# Nanobody swaps against NTF2-related export protein 2-like

The target is NTF2-related export protein 2-like, from Xenarthra.

Target sequence: MDGNRDQISLLYIEEATLMWNGKPILGQKALNEFFTSLPASSFHVSAVDCQPVRHPEMNDQVQIRVLVVVCGTVKFEGKPQRNFHQTFILKQLPSSENTKWKIAHGCFRFQDWGQ

Starting nanobody, numbered sequentially along the chain: EVQLVESGGGLVQPGGSLRLSCTASGMLWFIIEIGWYRQAPGNQRELAATIQILNILNYADSVKGRFTISRDKNTVYLQMNSLKPEDTAVYYCHLVVIGPLLTSADYWGQGTQVTVSS

Backbone model:
């Protein structure tokens, strides 16, 4: 977990939001603290889909956004394996050399209620 | 673990062609970017060509029109045509992924030498 704190900050925009099983976590600082608090985990991804979405701005800025949908299983240390479903929105940011992508919004939910 | 396997480098005369390949394997969630950066002796590592999500292509100005990047699943190819001595460098495969719990990680290949000389 120690190596993830700086990368998490770089991955999310400052005003990013996450809905974690119905609980809102707002802002990059809260997200860093939340993810640092989780136990060790092991994930297996069953499927990933993505598609572009547009978000025109009143300020003449058109920013490309990408909806990503992920599903699979997760095992948190000390807990049984569970199915999960996750969505997130990537926002395209300008950079000096390369296009950069950061997470703007996310939603994560365990999906065990069909077994 | 994530692994990158590169191939295709070598020695070629000016005006020649080479084709690099890089295959990513292991636990890959969602690939944001895959492609090549290059580093000539005494220089900083610089972008050569990358593919990002939505098939967004990025090329260094110095290689536009001569290099073509393409991707087939987890394998990326760089077709390098009309090679010049200034293209001589070590070419590193670069992979950026979003992993578990929306963390980001980047990986670098071992590098493959491309030498363009008469």
């Amino acid at each position: 977990m120690d190596g993830n704190r700086d990368q998490i900050s770089l991955l999310y925009i400052e005003e990013a939001t996450l809905m974690w099983n119905g609980k809102p976590i707002l802002g990059q600082k809260a997200l860093n603290e939340f993810f640092t608090s989780l136990p060790a985990s092991s994930f297996h991804v069953s499927a990933v889909d993505c598609q572009p979405v547009r978000h025109p701005e009143m300020n003449d800025q058109v920013q490309i956004r990408v909806l990503v949908v992920v599903c699979g299983t997760v095992k948190f240390e000390g807990k049984p394996q569970r199915n999960f479903h996750q969505t997130f929105i990537l926002k395209q940011l300008p950079s000096s050399e390369n296009t950069k992508w950061k997470i703007a919004h996310g939603c994560f939910r365990f999906q065990d209620w069909g077994q | 673990e994530v692994q990158l396997v590169e191939s295709g480098g070598g020695l070629v005369q000016p005006g020649g062609s080479l084709r690099l390949s890089c295959t990513a394997s292991g636990m890959l969630w969602f690939i944001i970017e895959i492609g090549w950066y290059r580093q000539a002796p005494g220089n900083q590592r610089e972008l050569a060509a990358t593919i990002q999500i939505l098939n967004i292509l990025n090329y260094a100005d110095s290689v536009k029109g001569r290099f073509t990047i393409s991707r087939d699943k987890n394998t990326v190819y760089l077709q390098m045509n009309s090679l010049k001595p200034e293209d001589t460098a070590v070419y590193y495969c670069h992979l950026v992924v979003i992993g578990p719990l929306l963390t980001s990680a980047d990986y670098w290949g071992q590098g493959t030498q491309v030498t363009v000389s008469s």

Every structure and outcome here is a computed prediction, and no binding was measured.

## Step 1: I53L/G99L

What happens with leucine at binder positions 53 and 99?

Predicted affinity is about unchanged, so the starting design remains the parent sequence, the best so far. In CDR2, I53 lies against target V66 and W101, whereas L53 keeps only W101. Position 99 in CDR3 makes no lasting contact as either residue.

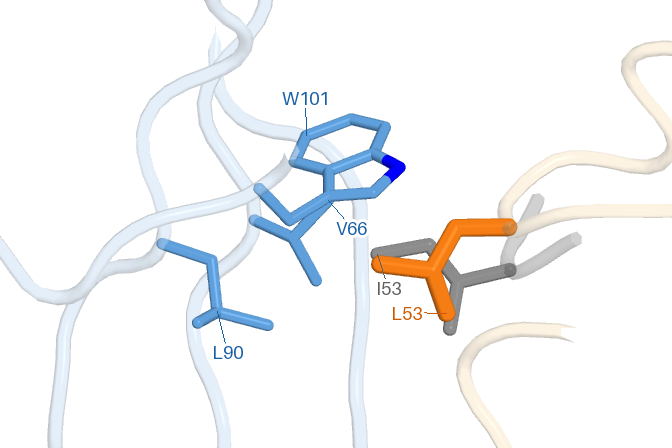
I53L near target V66, L90 and W101, with the old side chain gray, the new one orange and the target's residues blue. In every panel, a dashed line is a polar contact in that particular model; a bond that most other predictions lack is treated as absent in the text.

## Step 2: Q52Y/P100V

How does the binder fare with tyrosine at 52 and valine at 100?

The pair is expected to reduce affinity and is dropped. Binder Q52 hydrogen-bonds to target W101 and the T99 backbone, while P100 rests on target F43. The variant has no reliable modelled placement. Tyrosine may be unable to reproduce the amide's bonds, or valine may loosen a loop that proline stiffens.

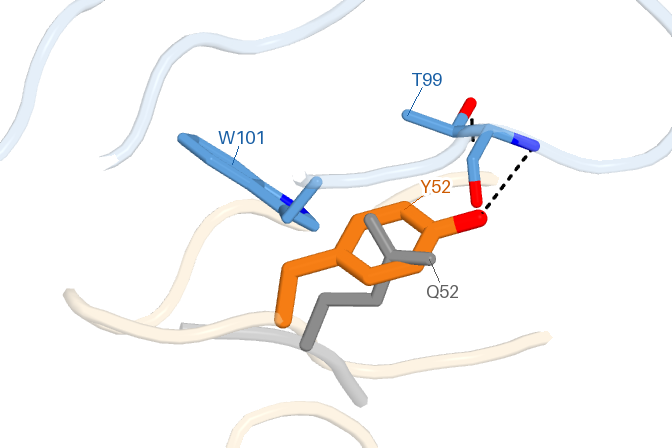
Q52Y beside target T99 and W101.

## Step 3: I32D/I56Y/S104D

What follows from two aspartates and a tyrosine?

The calculation strongly disfavors them, and the parent sequence stays. Binder I32 in CDR1 and I56 in CDR2 both touch target W101, and S104 in CDR3 touches target L11. The new complex is too uncertain to read, but placing charges against these nonpolar side chains is a plausible cost.

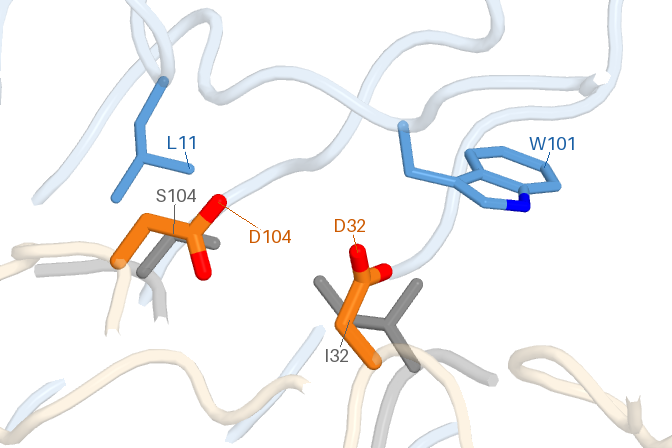
S104D and I32D with target L11 and W101.

## Step 4: F30I/I53F/L101I

What is the effect of exchanging three hydrophobic residues for others?

These swaps are expected to hurt and are not kept. In the parent sequence, F30 covers target V48, C50 and V68, and I53 meets target V66 and W101. Binder L101 sits among target W20, F35, L38 and F43. The variant cannot be placed with confidence, but the result suggests that shape matters as well as hydrophobicity.

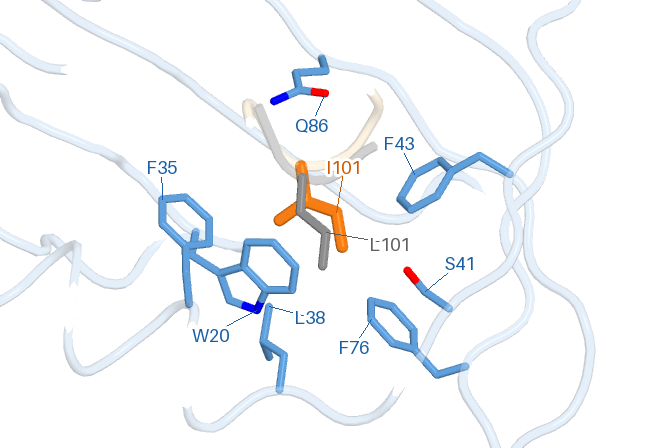
L101I among target residues including W20, F35, L38 and F43.

## Step 5: Q52S/L54I/L102M

How do serine at 52, isoleucine at 54 and methionine at 102 compare?

Together they are disfavored by the calculation, so the parent sequence holds. S52 touches target W101 but lacks glutamine's hydrogen bonds, probably because it is too short. I54 keeps target P52 and V66, while neighboring binder I53 loses V66 and W101. M102 trades target Q86 and F88 for L18, G106 and a backbone hydrogen bond to Y12. The CDR2 losses may outweigh the new contacts.

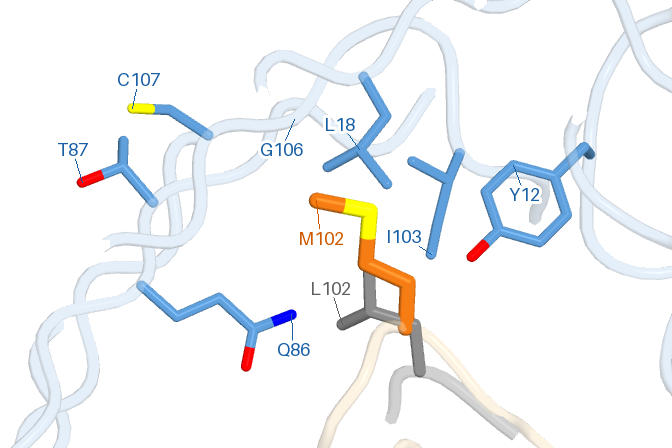
L102M with target residues including Y12, L18, Q86 and I103.

## Step 6: I53Y/L54I/I56L

What comes of three swaps within CDR2?

They are expected to reduce affinity and are set aside. The original binder residues form a nonpolar patch over target P52, V66 and W101. No dependable arrangement emerges for the variant. Tyrosine may be too bulky at 53, though the altered branching at 54 and 56 could also contribute.

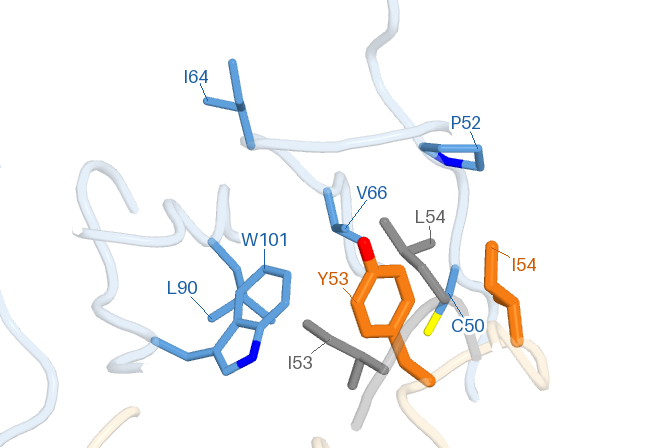
I53Y and L54I near target residues including P52, V66 and W101.

## Step 7: L102G/T103Y

What happens when CDR3 takes glycine at 102 and tyrosine at 103?

The pair is expected to enhance affinity and enters the parent sequence. L102's packing on target Y12, Q86, F88 and I103 gives way to a hydrogen bond between the backbones of G102 and target L11. Y103 keeps threonine's contact with target I8 and adds L10 and F35. Binder L101 leaves target L38, gaining F108 and a backbone hydrogen bond to Y12. Glycine's flexibility may let the loop settle against the target's main chain, although the two swaps are not tested separately.

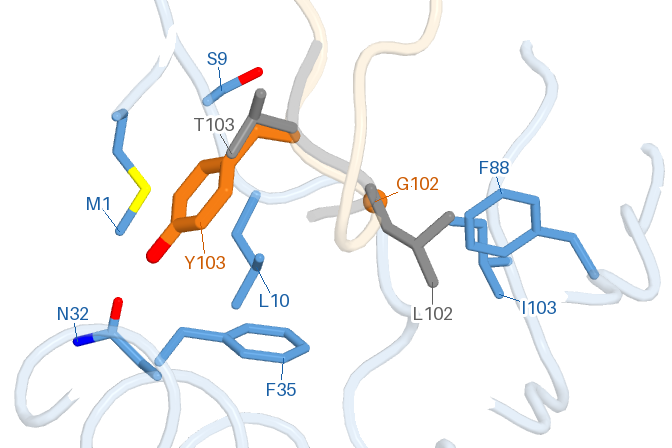
L102G and T103Y with target residues including S9, L10, F35 and F88.

## Step 8: I53Q/S104W

How do glutamine at 53 and tryptophan at 104 perform?

They are expected to hurt badly, and neither is retained. Polar Q53 leaves target V66 and W101 and only grazes C50. W104 still touches target L11 but loses serine's main-chain hydrogen bond with target S9. Binder E33 and Q52 also lose hydrogen bonds to the target loop at N98 and T99. Both the CDR2 patch and the CDR3 backbone pairing appear disturbed.

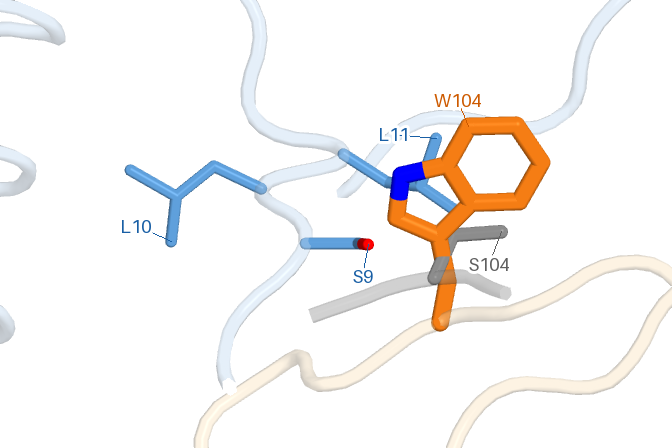
S104W beside target S9, L10 and L11.

## Step 9: Y103R/D106E

What do arginine at 103 and glutamate at 106 do?

The calculation is essentially indifferent, and the parent sequence is unchanged. R103 keeps target I8 but gives up L10 and F35. E106 lacks the backbone hydrogen bonds that D106 makes with target D6 and Q7. The contacts do not explain why this costs so little, but tyrosine seems replaceable at 103.

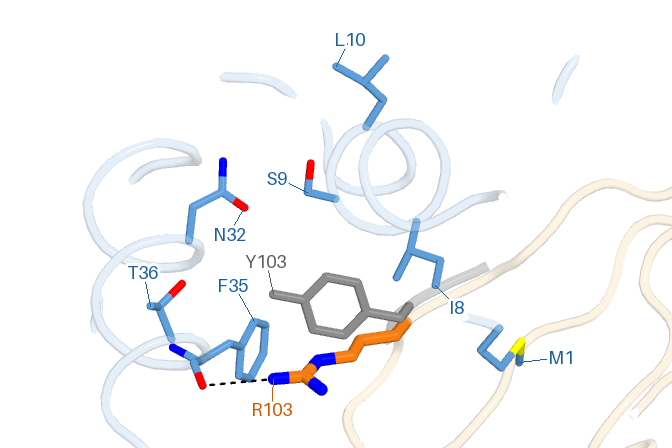
Y103R with target residues including I8, L10 and F35.

## Step 10: E33V/I53V/G102L

What results from two valines and a return to leucine at 102?

This combination is disfavored by the calculation and is discarded. V33 cannot make glutamate's hydrogen bond to target N98, and binder Q52 loses its hold on N98 and T99. V53 keeps target V66 and W101. L102 recovers its earlier packing but gives up the backbone bond with target L11, so the lost hydrogen bonds may matter more than the restored nonpolar contact.

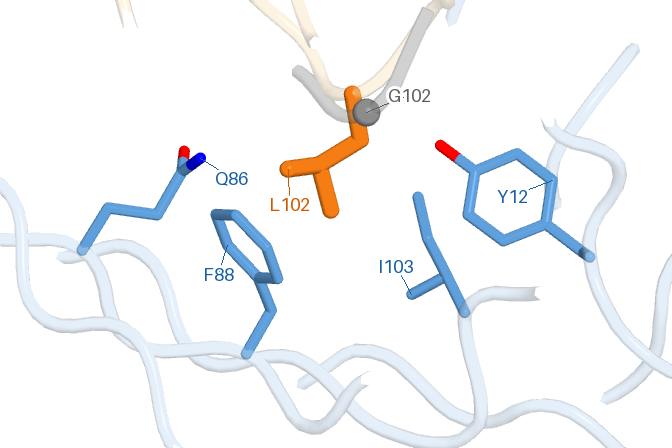
G102L among target Y12, Q86, F88 and I103.

## Step 11: I56A/L101I/G102N

How does the design respond to alanine at 56, isoleucine at 101 and asparagine at 102?

Affinity is expected to fall, so the parent sequence stands. A56 no longer reaches target W101. I101 stays in the aromatic pocket, exchanging target F35 for F76 and adding a backbone hydrogen bond to Q86. N102 touches target F35 but lacks the backbone bond with L11, a loss shared with step 10. Binder E33 and Q52 also lose their bonds to target N98.

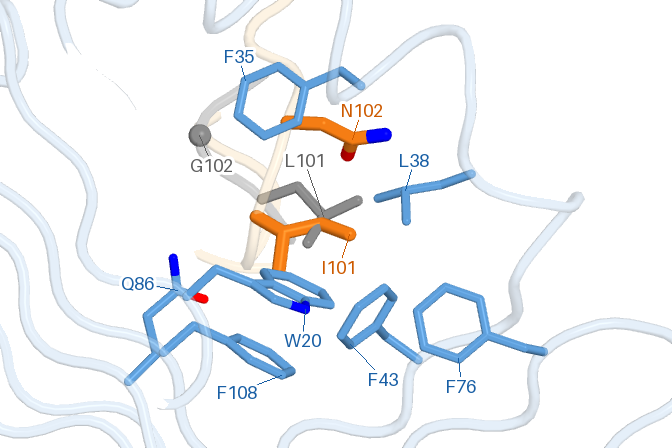
L101I and G102N with target residues including W20, F35, F43 and F76.

## Step 12: I53L/I98L

What is the result of turning two isoleucines into leucines?

The calculation favors the pair, and both swaps are carried forward. L53 keeps target V66 and W101. In CDR3, L98 retains target F88 and releases L11. The contacts show no obvious gain, though leucine's different branching may fit more comfortably. I53L was part of a neutral pair in step 1, which hints at a role for I98L without isolating it.

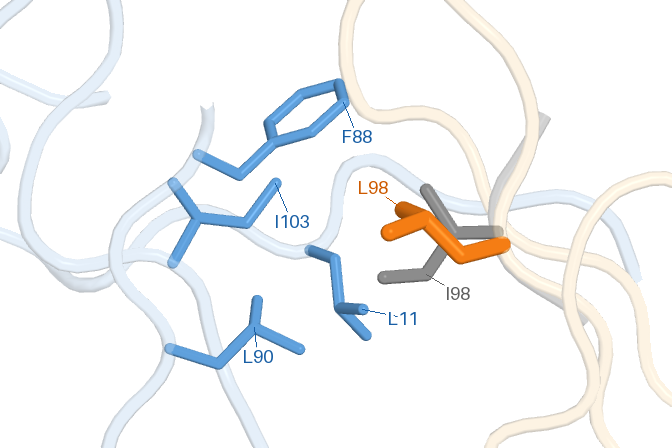
I98L near target L11, F88, L90 and I103.

## Step 13: W29L/F30M/A105E

What happens with aliphatic residues at 29 and 30 and glutamate at 105?

No real change in affinity is expected, and the parent sequence is kept. L29 holds target V45 and trades F43 for V48 and V70. M30 keeps target C50 and V68 but loses V48. Where alanine only brushed the target, E105 forms a salt bridge with target R5. Binder L53 loses target V66, and gains and losses may simply cancel.

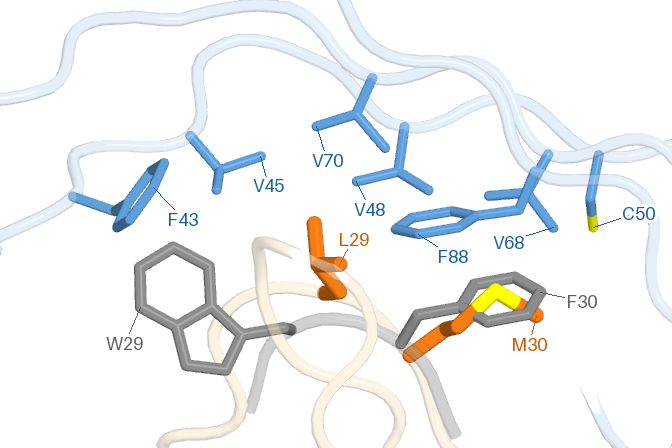
W29L and F30M with target residues including F43, V45, V48 and V68.

## Step 14: Q52E/L101G/G102L

How do glutamate at 52 and an exchange of residues 101 and 102 play out?

They are expected to reduce affinity sharply and are not adopted. The prediction settles on no clear binding arrangement. G101 has no side chain to fill the pocket of target W20, F35, F43 and F108, and L102 replaces the glycine that pairs with target L11. Unlike glutamine, charged E52 cannot donate a side-chain hydrogen bond to the target T99 backbone. Any of these could contribute.

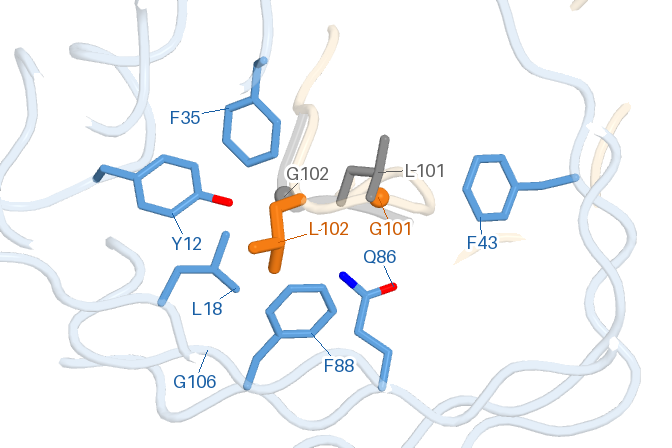
G102L and L101G with target residues including Y12, F35, F43 and F88.

## Step 15: W29L/I32L/G99L

What does leucine at 29, 32 and 99 do?

The trio is expected to help and joins the parent sequence. L29 gives up tryptophan's contacts with target F43 and V45, while binder L28 gains target V45, S46 and A47. L32 only skims target L11, L90 and W101, where isoleucine packed against W101. L99, like glycine before it, grazes target F88. The benefit may be indirect, with CDR1 rearranging to lay L28 along the target strand. W29L brought no such L28 contacts in step 13, so it cannot take sole credit.

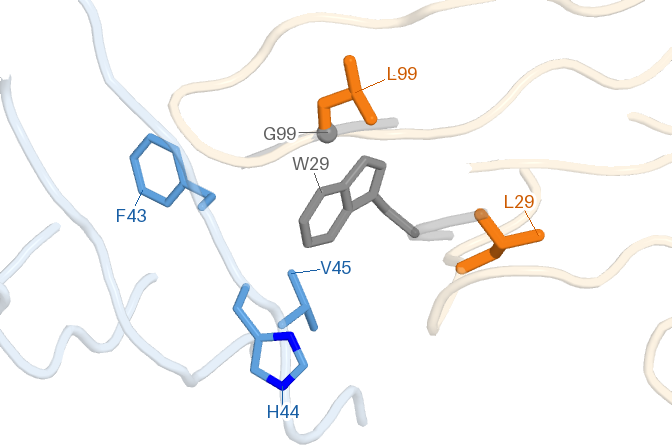
W29L and G99L near target F43, H44 and V45.

## Step 16: F30L/S104E

How do leucine at 30 and glutamate at 104 fare?

The calculation disfavors them, leaving the parent sequence in place. L30 keeps target V68 but loses V48 and C50. Binder L28 comes away from target V45, S46 and A47, although L29 picks up V45. E104 preserves the backbone pairing with target S9 and the contact with L11, but loses serine's additional hydrogen bond to S9. Poorer CDR1 packing is a plausible cause.

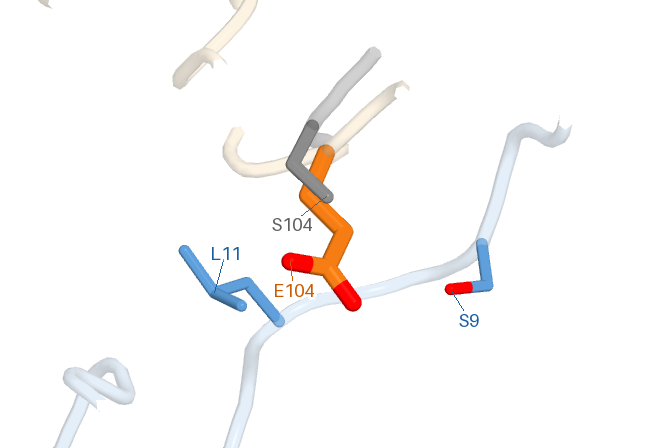
S104E beside target S9 and L11.

## Step 17: L54Y/L98M

What follows from tyrosine at 54 and methionine at 98?

These swaps are expected to hurt and are left out. Y54 keeps target V66 but exchanges I64 and W101 for P52. M98 adds target L11 and I103 to V68 and F88. Meanwhile, binder L53, P100 and Y103 lose target V66, F84 and S9, respectively. The new side chains may push their neighbors out of position.

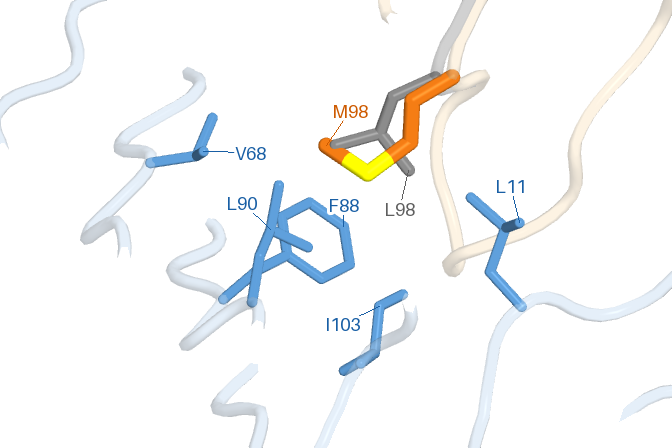
L98M among target L11, V68, F88, L90 and I103.

## Step 18: S104E/A105G/D106S

What is the effect of three consecutive swaps in CDR3?

Predicted affinity stays about level, so the parent sequence is retained. E104 again keeps its backbone bond with target S9 and its contact with L11. G105 and S106 only brush target Q7, and D106's backbone bond to Q7 is gone, as is binder P100's contact with target F84. This stretch seems tolerant, which points toward F30L as the likelier problem in step 16.

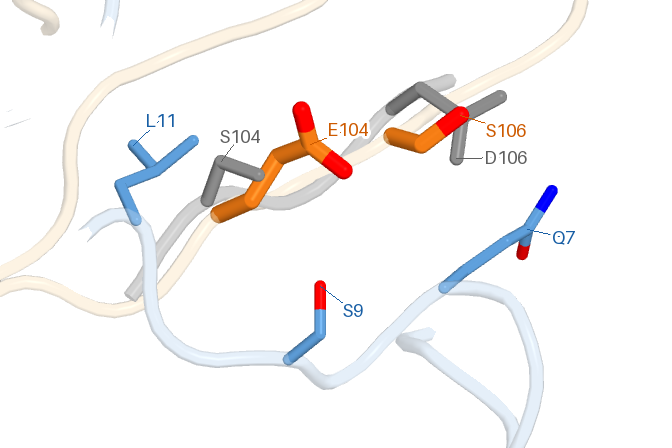
S104E and D106S with target Q7, S9 and L11.

## The resulting design

The best design comes from step 15 and carries W29L/I32L/I53L/I98L/G99L/L102G/T103Y. The calculation favors it by a wide margin over the start and models its interface confidently.

Final sequence: EVQLVESGGGLVQPGGSLRLSCTASGMLLFILEIGWYRQAPGNQRELAATIQLLNILNYADSVKGRFTISRDKNTVYLQMNSLKPEDTAVYYCHLVVLLPLGYSADYWGQGTQVTVSS

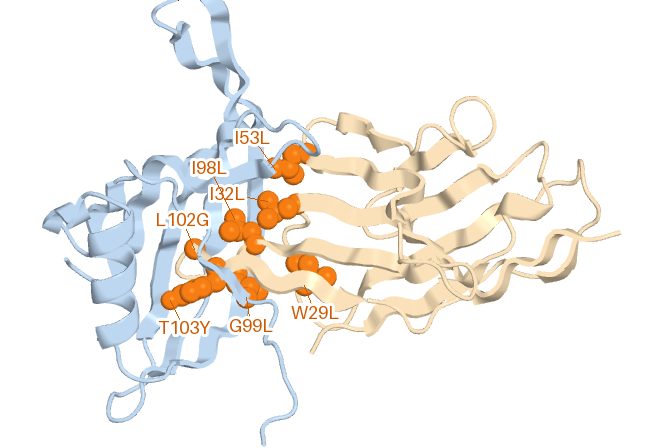
The whole final complex, with the target pale blue, the binder pale orange and the side chains that differ from the start as orange spheres.

## What this target wants from a binder

The predictions favor well-fitted hydrophobic side chains combined with backbone pairing. Because every step combines swaps, the preferences at single positions are inferences.

In CDR3, they favor L101 in the pocket of target W20, F35, F43 and F108, P100 against target F43, V45 and F84, and L98 on target V68 and F88. Glycine at 102 and serine at 104 pair with the target backbone at L11 and S9. Y103 lies along target I8 to L10, and positions 103, 105 and 106 appear to tolerate substitution.

In CDR1, the favored arrangement has L28 along target V45 to V48 and F30 over target V48, C50 and V68, with methionine apparently tolerated at 30. In CDR2, it has leucines at 53 and 54 against target V66 and W101, and glutamine at 52 bonding to the target T99 backbone.

The predictions argue against combinations that replace Q52, L101 or G102, put polar or aromatic residues at 53, or bring tyrosine to 54 or 56. The largest predicted losses accompany aspartate at 32 and 104, glutamine at 53 with tryptophan at 104, and the set of swaps that strips the side chain from 101.